# Swaps in a minibinder for the bacterial DNA-directed RNA polymerase subunit omega

Target sequence: MFRFDLISKAMEKEQNKFLLVHILSKRMHQLADGANSLGSKTHDSHFNNAVQEFLDGVLDFKDKESGESK

Starting binder, 91 residues: SQKREAKKFLKTIIKYFEYLERKVKDKEVKKLLEKAEKLVESLVSGGDDDEEFEDIIKKLEEKIKKNDPKVSSIIQDAADHLMFLQLIAKS

Predicted structure:
């Protein structure tokens, strides 16, 4: 189910909101296609798992990453 | 430009919704996913979309009860991502 507490932390970490959409969408696609969850914690949905993986810093994306200004 | 970068990044979620669309057979769910794709495209233009996000999300959630668990999981994934996009549109 949608976890606002998780996504809020992700939006703090990646302030480029369209880049964050790109990262999470790419990962949700991979999870839907059978990839294993890589996060420190496993959730009930691919959305929450993708967010957890992003927060854990285990996602690899090659297109772009805006700087983390903090 | 900002519009070009946003358009590039949003193509990923459009491809994701197209992928989900191919996995479901319920024509009403397919149409809701098509509407979601168009709604994503309008985010680049800064459209007034909040009510459309809510309408699609509610209809998807109603379809969850009427499908088997595998299809319901796909529908829930779509609804969750749309709720996130609604947050993005407001911010």
């Amino acid at each position: 189910m949608f976890r606002f507490d998780l996504i809020s932390k992700a939006m703090e970490k990646e302030q480029n909101k369209f880049l964050l959409v790109h990262i999470l969408s790419k990962r949700m696609h991979q999870l839907a296609d059978g990839a294993n969850s890589l996060g420190s914690k496993t959730h009930d949905s691919h959305f929450n798992n993708a967010v957890q993986e992003f927060l854990d810093g285990v996602l690899d994306f090659k297109d772009k990453e805006s700087g983390e200004s903090k | 430009s900002q519009k070009r970068e946003a358009k590039k990044f949003l193509k990923t979620i459009i491809k994701y919704f197209e992928y989900l669309e191919r996995k479901v057979k319920d024509k009403e769910v397919k149409k809701l996913l098509e509407k979601a794709e168009k709604l994503v495209e309008s985010l680049v233009s800064g459209g007034d979309d909040d009510e459309e996000f809510e309408d699609i999300i509610k209809k998807l959630e109603e379809k969850i009860k009427k499908n088997d668990p595998k299809v319901s999981s796909i529908i829930q994934d779509a609804a969750d991502h749309l709720m996130f996009l609604q947050l993005i549109a407001k911010s």

All structures and binding effects described here are computed, not measured.

## Trial 1: K23E, D77I, F84A

In the starting binder, K23 on helix 1 grazes target A32. On helix 4, D77 rests against target M28 and H46 and hydrogen-bonds to the latter, while F84 sits among target F2, I7, M11, L20, V21, L24 and F47.

Set against the starting baseline, the variant is predicted to bind far more weakly and is dropped. No reliable bound arrangement emerges. Emptying the hydrophobic pocket around F84 is a likely cause, though the other swaps may contribute.

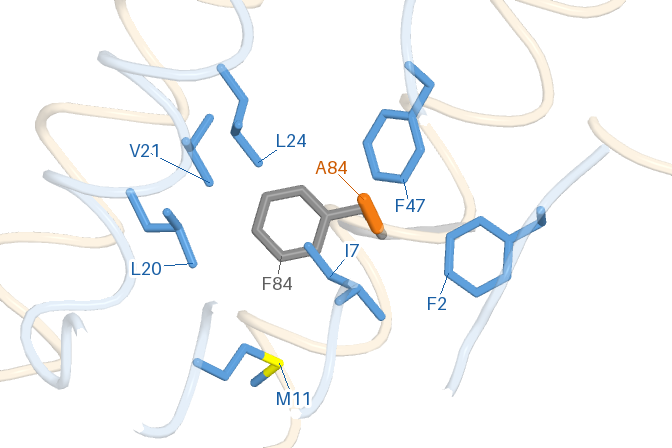
F84A laid onto the earlier design's pose near target F2, I7, V21 and F47, with the old side chain gray, the new one orange and target residues blue. Throughout, dashed lines are the polar contacts of just the one model drawn; a bond that most other predictions lack is treated as absent in the text.

## Trial 2: I13S, M83I, I88S

I13 on helix 1 contacts target V21 and S25. On helix 4, M83 touches target F2, and I88 meets target K17, F18 and V21.

The sequence containing these swaps is predicted to bind about as tightly, so the baseline stays. S13 only brushes its former partners, I83 keeps target F2, and S88 loses target V21. Hydrogen bonds also shift, with binder D77 now engaging the backbone of target H46 and F47. Neither original isoleucine appears essential.

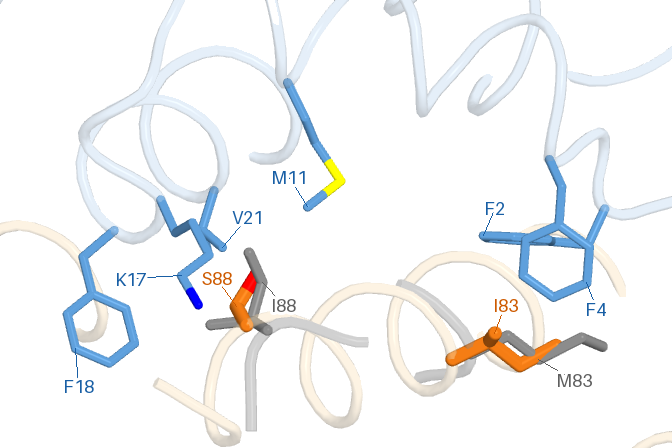
I88S and M83I beside target F2, K17, F18 and V21.

## Trial 3: Q2K, E5D, H81L

On helix 1, Q2 has no lasting target contact and E5 skims target N16. H81 on helix 4 lies against target S25 and M28, with a hydrogen bond to S25.

Applied to the baseline, these swaps favor predicted binding, and all three are carried forward. K2 and D5 form no persistent contacts. L81 gives up the hydrogen bond but keeps both neighbors and adds target F47, while binder Y16 reaches target A32. Leucine plausibly suits this largely nonpolar patch better than histidine, but its effect is not isolated.

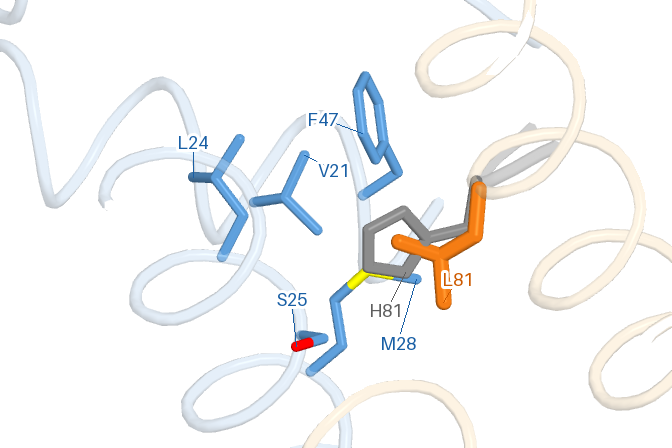
H81L among target V21, L24, S25, M28 and F47.

## Trial 4: M83L, F84V, L85R

These consecutive helix 4 residues all meet the target: M83 at F2, F84 in its pocket and L85 at V21.

Predicted affinity following the swaps turns out much lower, and they are discarded. The complex cannot be modelled with confidence. Valine probably underfills the pocket, and arginine may be costly beside a nonpolar surface, but the two effects cannot be separated.

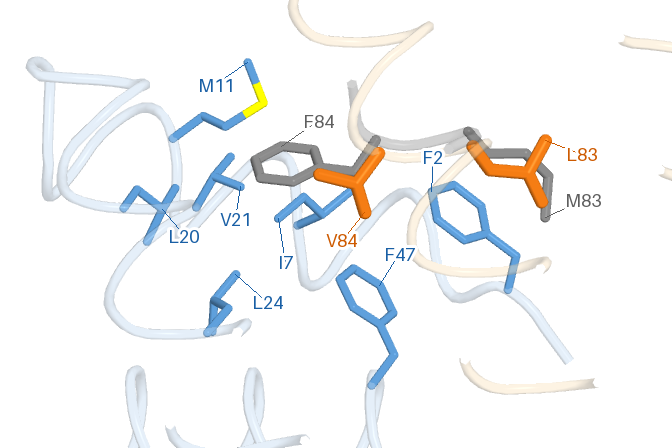
F84V and M83L with target F2, I7, M11, L20, V21, L24 and F47.

## Trial 5: K8R, Q76D, A89M

K8 on helix 1 and A89 on helix 4 make no consistent target contact. Q76, also on helix 4, just reaches target M1.

Introducing these swaps is expected to raise binding, and the variant becomes the baseline. R8 comes close to target D63, D76 hydrogen-bonds to the backbone of target M1, and M89 settles against target F18. Binder Y19 also engages target A32 and D33 more fully, although binder D77 loses a hydrogen bond to target H46. The gain may come from extending the interface at its edges, with no single swap clearly responsible.

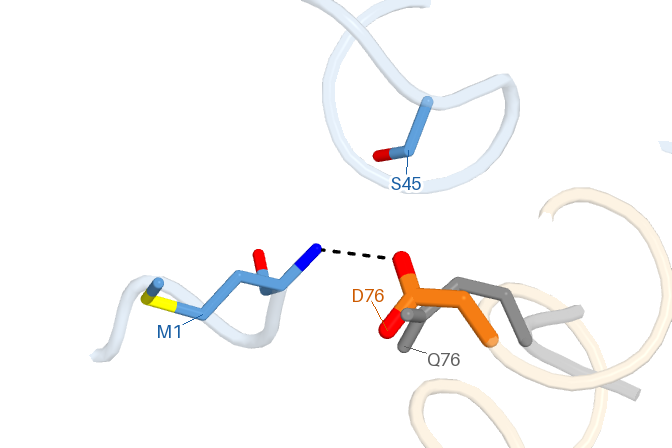
Q76D near target M1 and S45.

## Trial 6: L81F

L81, on helix 4, is in contact with target S25 and M28.

Compared with the baseline, the L81F variant has far weaker predicted binding and is rejected. F81 keeps both contacts and touches target F47. Elsewhere, however, binder A6 and L10 lose target F18, and binder F84 loses target F2. The larger, rigid ring may act as a wedge that disturbs the seating of both helices.

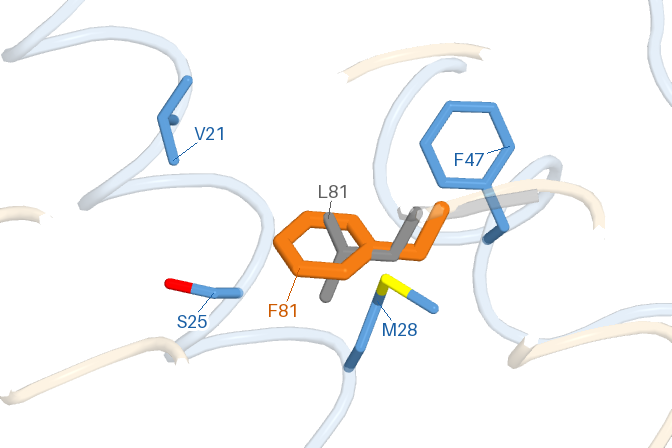
L81F among target V21, S25, M28 and F47.

## Trial 7: Y19T, M83N, F84L

Y19 on helix 1 covers target H29, A32 and D33, hydrogen-bonding to D33 and the A32 backbone. On helix 4, M83 touches target F2 and F84 fills the pocket.

The sequence containing these swaps is predicted to bind more loosely and is set aside. T19 retains only target H29, now with a hydrogen bond, and N83 still meets target F2. L84 keeps target I7, V21 and F47 but misses the rest of the pocket. Hydrophobicity alone may not replace the reach of phenylalanine, though the losses at position 19 could also matter.

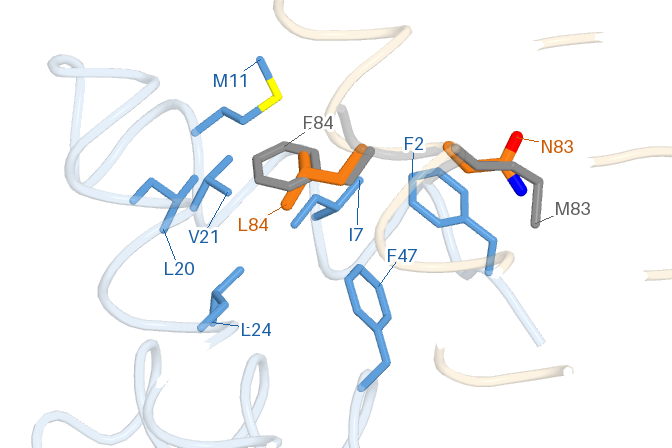
F84L and M83N with target F2, I7, M11, L20, V21, L24 and F47.

## Trial 8: Y16L, D80Y, F84I

Y16 on helix 1 leans on target M28 and H29. D80 on helix 4 contacts target M1, F2 and F47 and hydrogen-bonds to the backbone of the first two. F84 occupies the pocket one turn along.

Made on the baseline, these swaps strongly disfavor predicted binding and are not kept. No trustworthy pose is obtained. Isoleucine may fit the pocket poorly, and a bulky tyrosine at position 80 could crowd the target's N-terminus. A contribution from Y16L cannot be excluded.

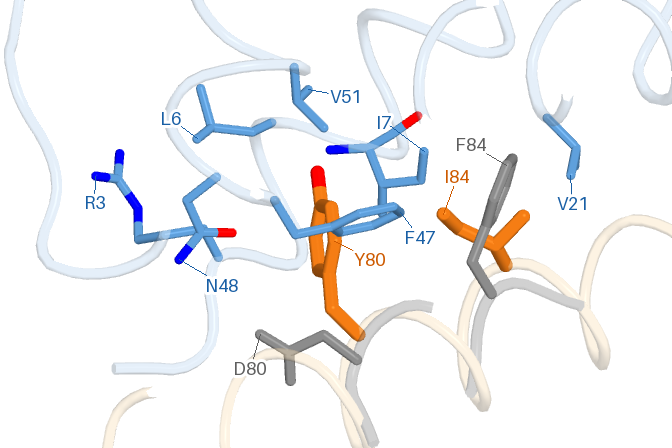
D80Y and F84I with target R3, L6, I7, V21, F47, N48 and V51.

## Trial 9: F9H, F84Y, I88M

F9 on helix 1 lies against target F18, L19 and H22. On helix 4, F84 sits in the pocket and I88 touches target K17, F18 and V21.

Computed affinity after these swaps turns out lower, leaving the baseline in place. H9 keeps its neighbors and adds a hydrogen bond to target H22. Y84 bonds to the backbone of target K17 but loses target F2 and L24, M88 loses target V21, and binder Y19 releases target D33. The new hydrogen bonds apparently fail to repay these losses, and the added hydroxyl may shift the ring within the pocket.

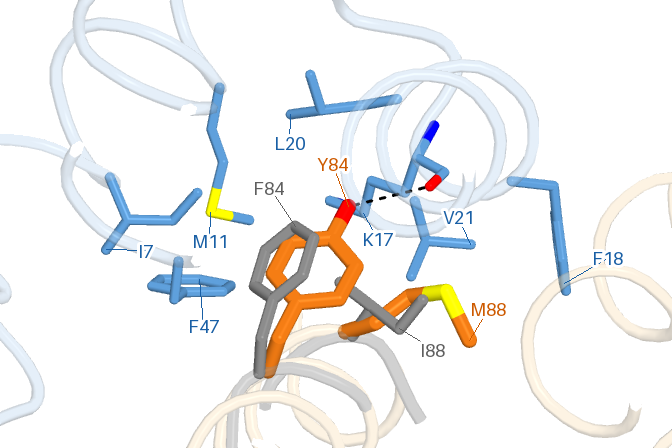
F84Y and I88M near target I7, M11, K17, F18, L20, V21 and F47.

## Trial 10: F9A

F9 presents its ring from helix 1 to target F18, L19 and H22.

Introducing F9A is predicted to raise binding, and the swap joins the baseline. A9 still touches target F18 and H22. Binder D5 gains a hydrogen bond to target N16 and binder R8 reaches target H22, while binder L10, L85 and L87 lose target F18, V21 and F4, respectively. Removing the ring may let the start of helix 1 sit more comfortably, though the contacts alone do not establish this.

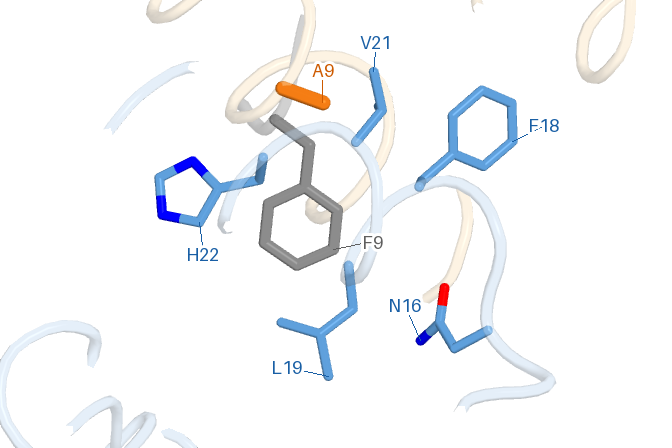
F9A beside target N16, F18, L19, V21 and H22.

## Trial 11: D76E

D76 on helix 4 hydrogen-bonds to the backbone of target M1.

Relative to the baseline, the D76E variant is predicted to bind more weakly and is dropped. E76 loses that bond and only grazes target S45. Binder D77 trades its bonds with the backbone of target H46 and F47 for one to the H46 side chain. Since the charge is unchanged, length probably matters: the similarly long glutamine also lacked the bond to target M1.

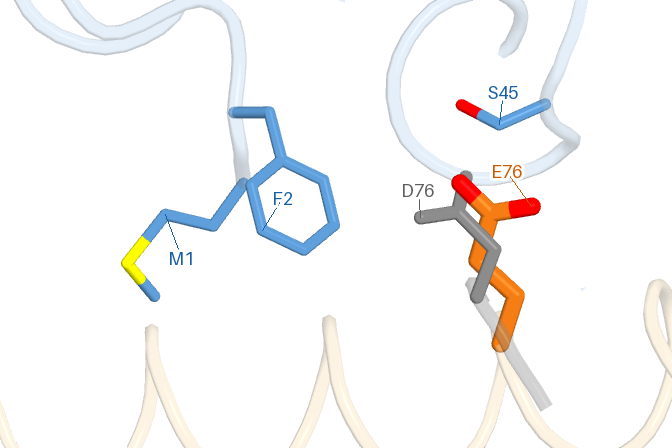
D76E near target M1, F2 and S45.

## Trial 12: I13A, K58R, M83T

I13 on helix 1 touches target V21, and M83 on helix 4 touches target F2. K58 on helix 3 has no regular target partner.

The sequence containing these swaps is expected to bind with about the same tightness and is not adopted. A13 skims target S25, R58 stays out of contact, and T83 retains target F2. Binder A9 and L85 pick up target V21, perhaps compensating for the lost isoleucine.

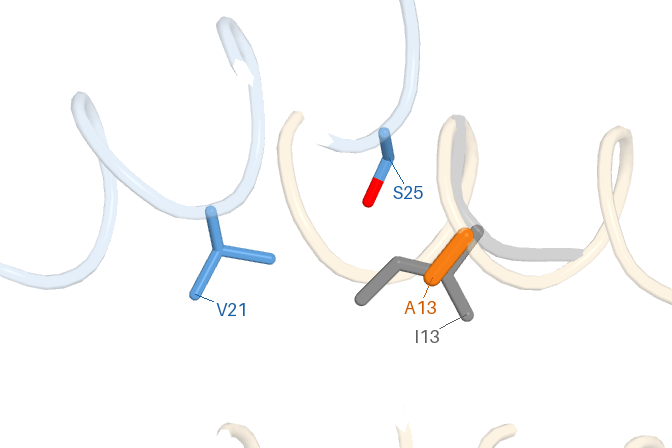
I13A beside target V21 and S25.

## Trial 13: Y19L, D68S, L87I

Y19 on helix 1 spans target H29, A32 and D33, hydrogen-bonding to the last two. D68 lies in a loop without stable target contact, and L87 on helix 4 meets target M11.

Applied to the baseline, these swaps are roughly neutral for predicted binding, and none is retained. L19 keeps the same neighbors without the hydrogen bonds, S68 remains unengaged, and I87 moves to target F2. The tyrosine's bonds seem dispensable, possibly because water can satisfy the same polar groups.

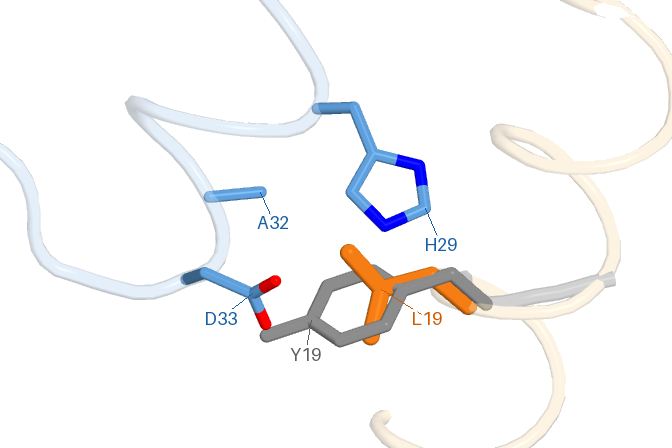
Y19L beside target H29, A32 and D33.

## Trial 14: D80S

D80 on helix 4 contacts target M1, F2 and F47 and hydrogen-bonds to the F2 backbone.

Predicted affinity following D80S turns out essentially unchanged, so the baseline keeps aspartate. S80 still meets both phenylalanines but loses target M1 and the hydrogen bond. That bond may only just offset the cost of stripping water from a carboxylate.

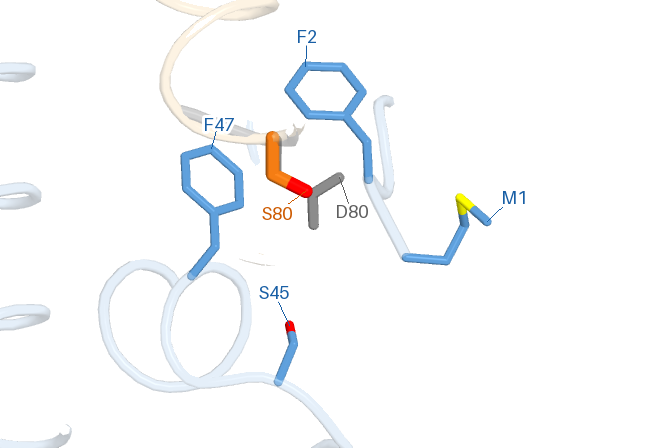
D80S near target M1, F2, S45 and F47.

## Trial 15: I13A

I13, on helix 1, rests against target V21.

Introducing I13A alone is predicted to leave binding intact, and the baseline stands. As in trial 12, A13 brushes target S25, binder A9 and L85 take up target V21, and binder L81 loses target S25. Neighboring residues appear able to cover for a smaller side chain here.

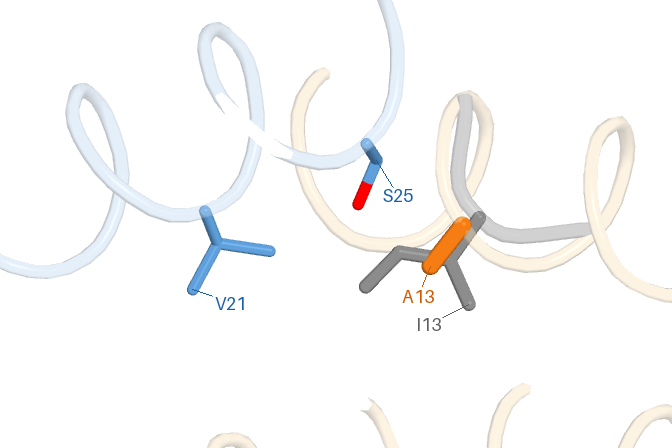
I13A alone, with target V21 and S25.

## Trial 16: I88V

I88, near the end of helix 4, contacts target K17, F18 and V21.

The I88V variant and the baseline are predicted to bind about equally, so isoleucine remains. V88 preserves these contacts, and binder A9 gains target V21. The missing carbon evidently adds little, consistent with the tolerance of serine in trial 2.

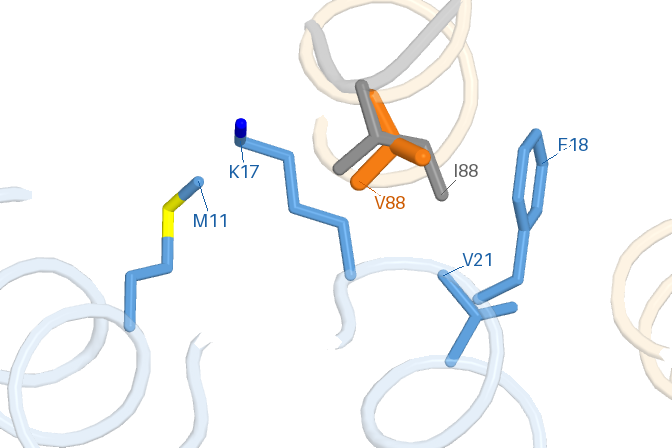
I88V among target M11, K17, F18 and V21.

## Trial 17: D55K

D55 sits on helix 3 and has no sustained contact with the target.

The sequence containing D55K is predicted to bind about as tightly and is not carried forward. K55 is likewise unengaged, which probably explains why reversing the charge matters little. A salt bridge appears between binder R4 and target E65, with no clear link to the swap.

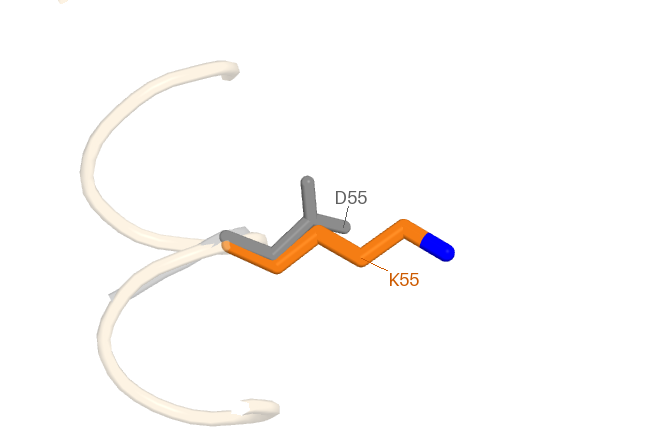
D55K, with no target residue close enough to be drawn.

## Trial 18: Y19K

Y19 on helix 1 lies across target H29, A32 and D33, with hydrogen bonds to D33 and the A32 backbone.

On the baseline, Y19K is approximately neutral for computed binding and is not kept. K19 retains target H29 and forms a salt bridge with target D33. The backbones of binder T12 and Y16 bond to target H29, and binder K23 takes up target A32. One workable set of contacts seems to replace another.

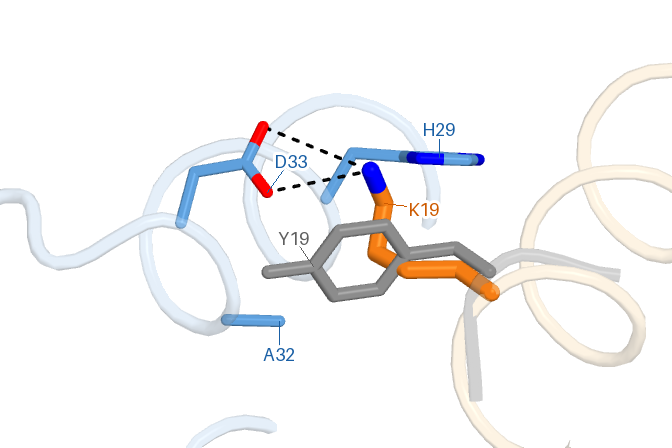
Y19K beside target H29, A32 and D33.

## Final design: Q2K, E5D, K8R, F9A, Q76D, H81L, A89M

The best design is the baseline from trial 10, which combines the swaps of trials 3, 5 and 10. Its interface is modelled with confidence, and its predicted binding is far stronger than that of the starting binder.

Final sequence: SKKRDAKRALKTIIKYFEYLERKVKDKEVKKLLEKAEKLVESLVSGGDDDEEFEDIIKKLEEKIKKNDPKVSSIIDDAADLLMFLQLIMKS

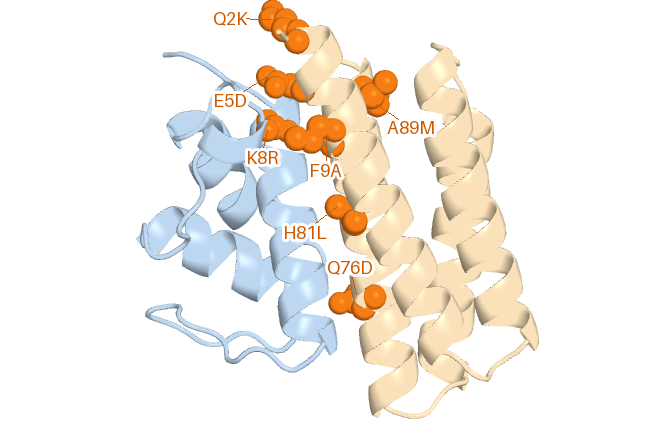
The whole final complex, with the target pale blue, the binder pale orange and side chains that differ from the start as orange spheres.

## What the predictions favor against this target

Binder helices 1 and 4 carry the interface. The predictions favor phenylalanine at position 84, filling the pocket formed by target F2, I7, M11, L20, V21, L24 and F47. Every variant replacing it fares worse, although each also carries other swaps.

Elsewhere, fit appears to matter more than bulk. The predictions favor leucine at 81 against target S25 and M28, alanine at 9 against target F18 and H22, and aspartate at 76 by the backbone of target M1. The best design also has R8 in a salt bridge with target D63, M89 on target F18, and T12 and Y16 along the target helix from H22 to H29, though none is tested alone.

Binder positions 13, 80 and 88 accept smaller residues, 83 accepts isoleucine or threonine, and 19 accepts leucine or lysine, all without predicted gain. The choices to avoid are phenylalanine at 9 or 81, glutamate at 76 and, most likely, smaller aliphatic residues or tyrosine at 84.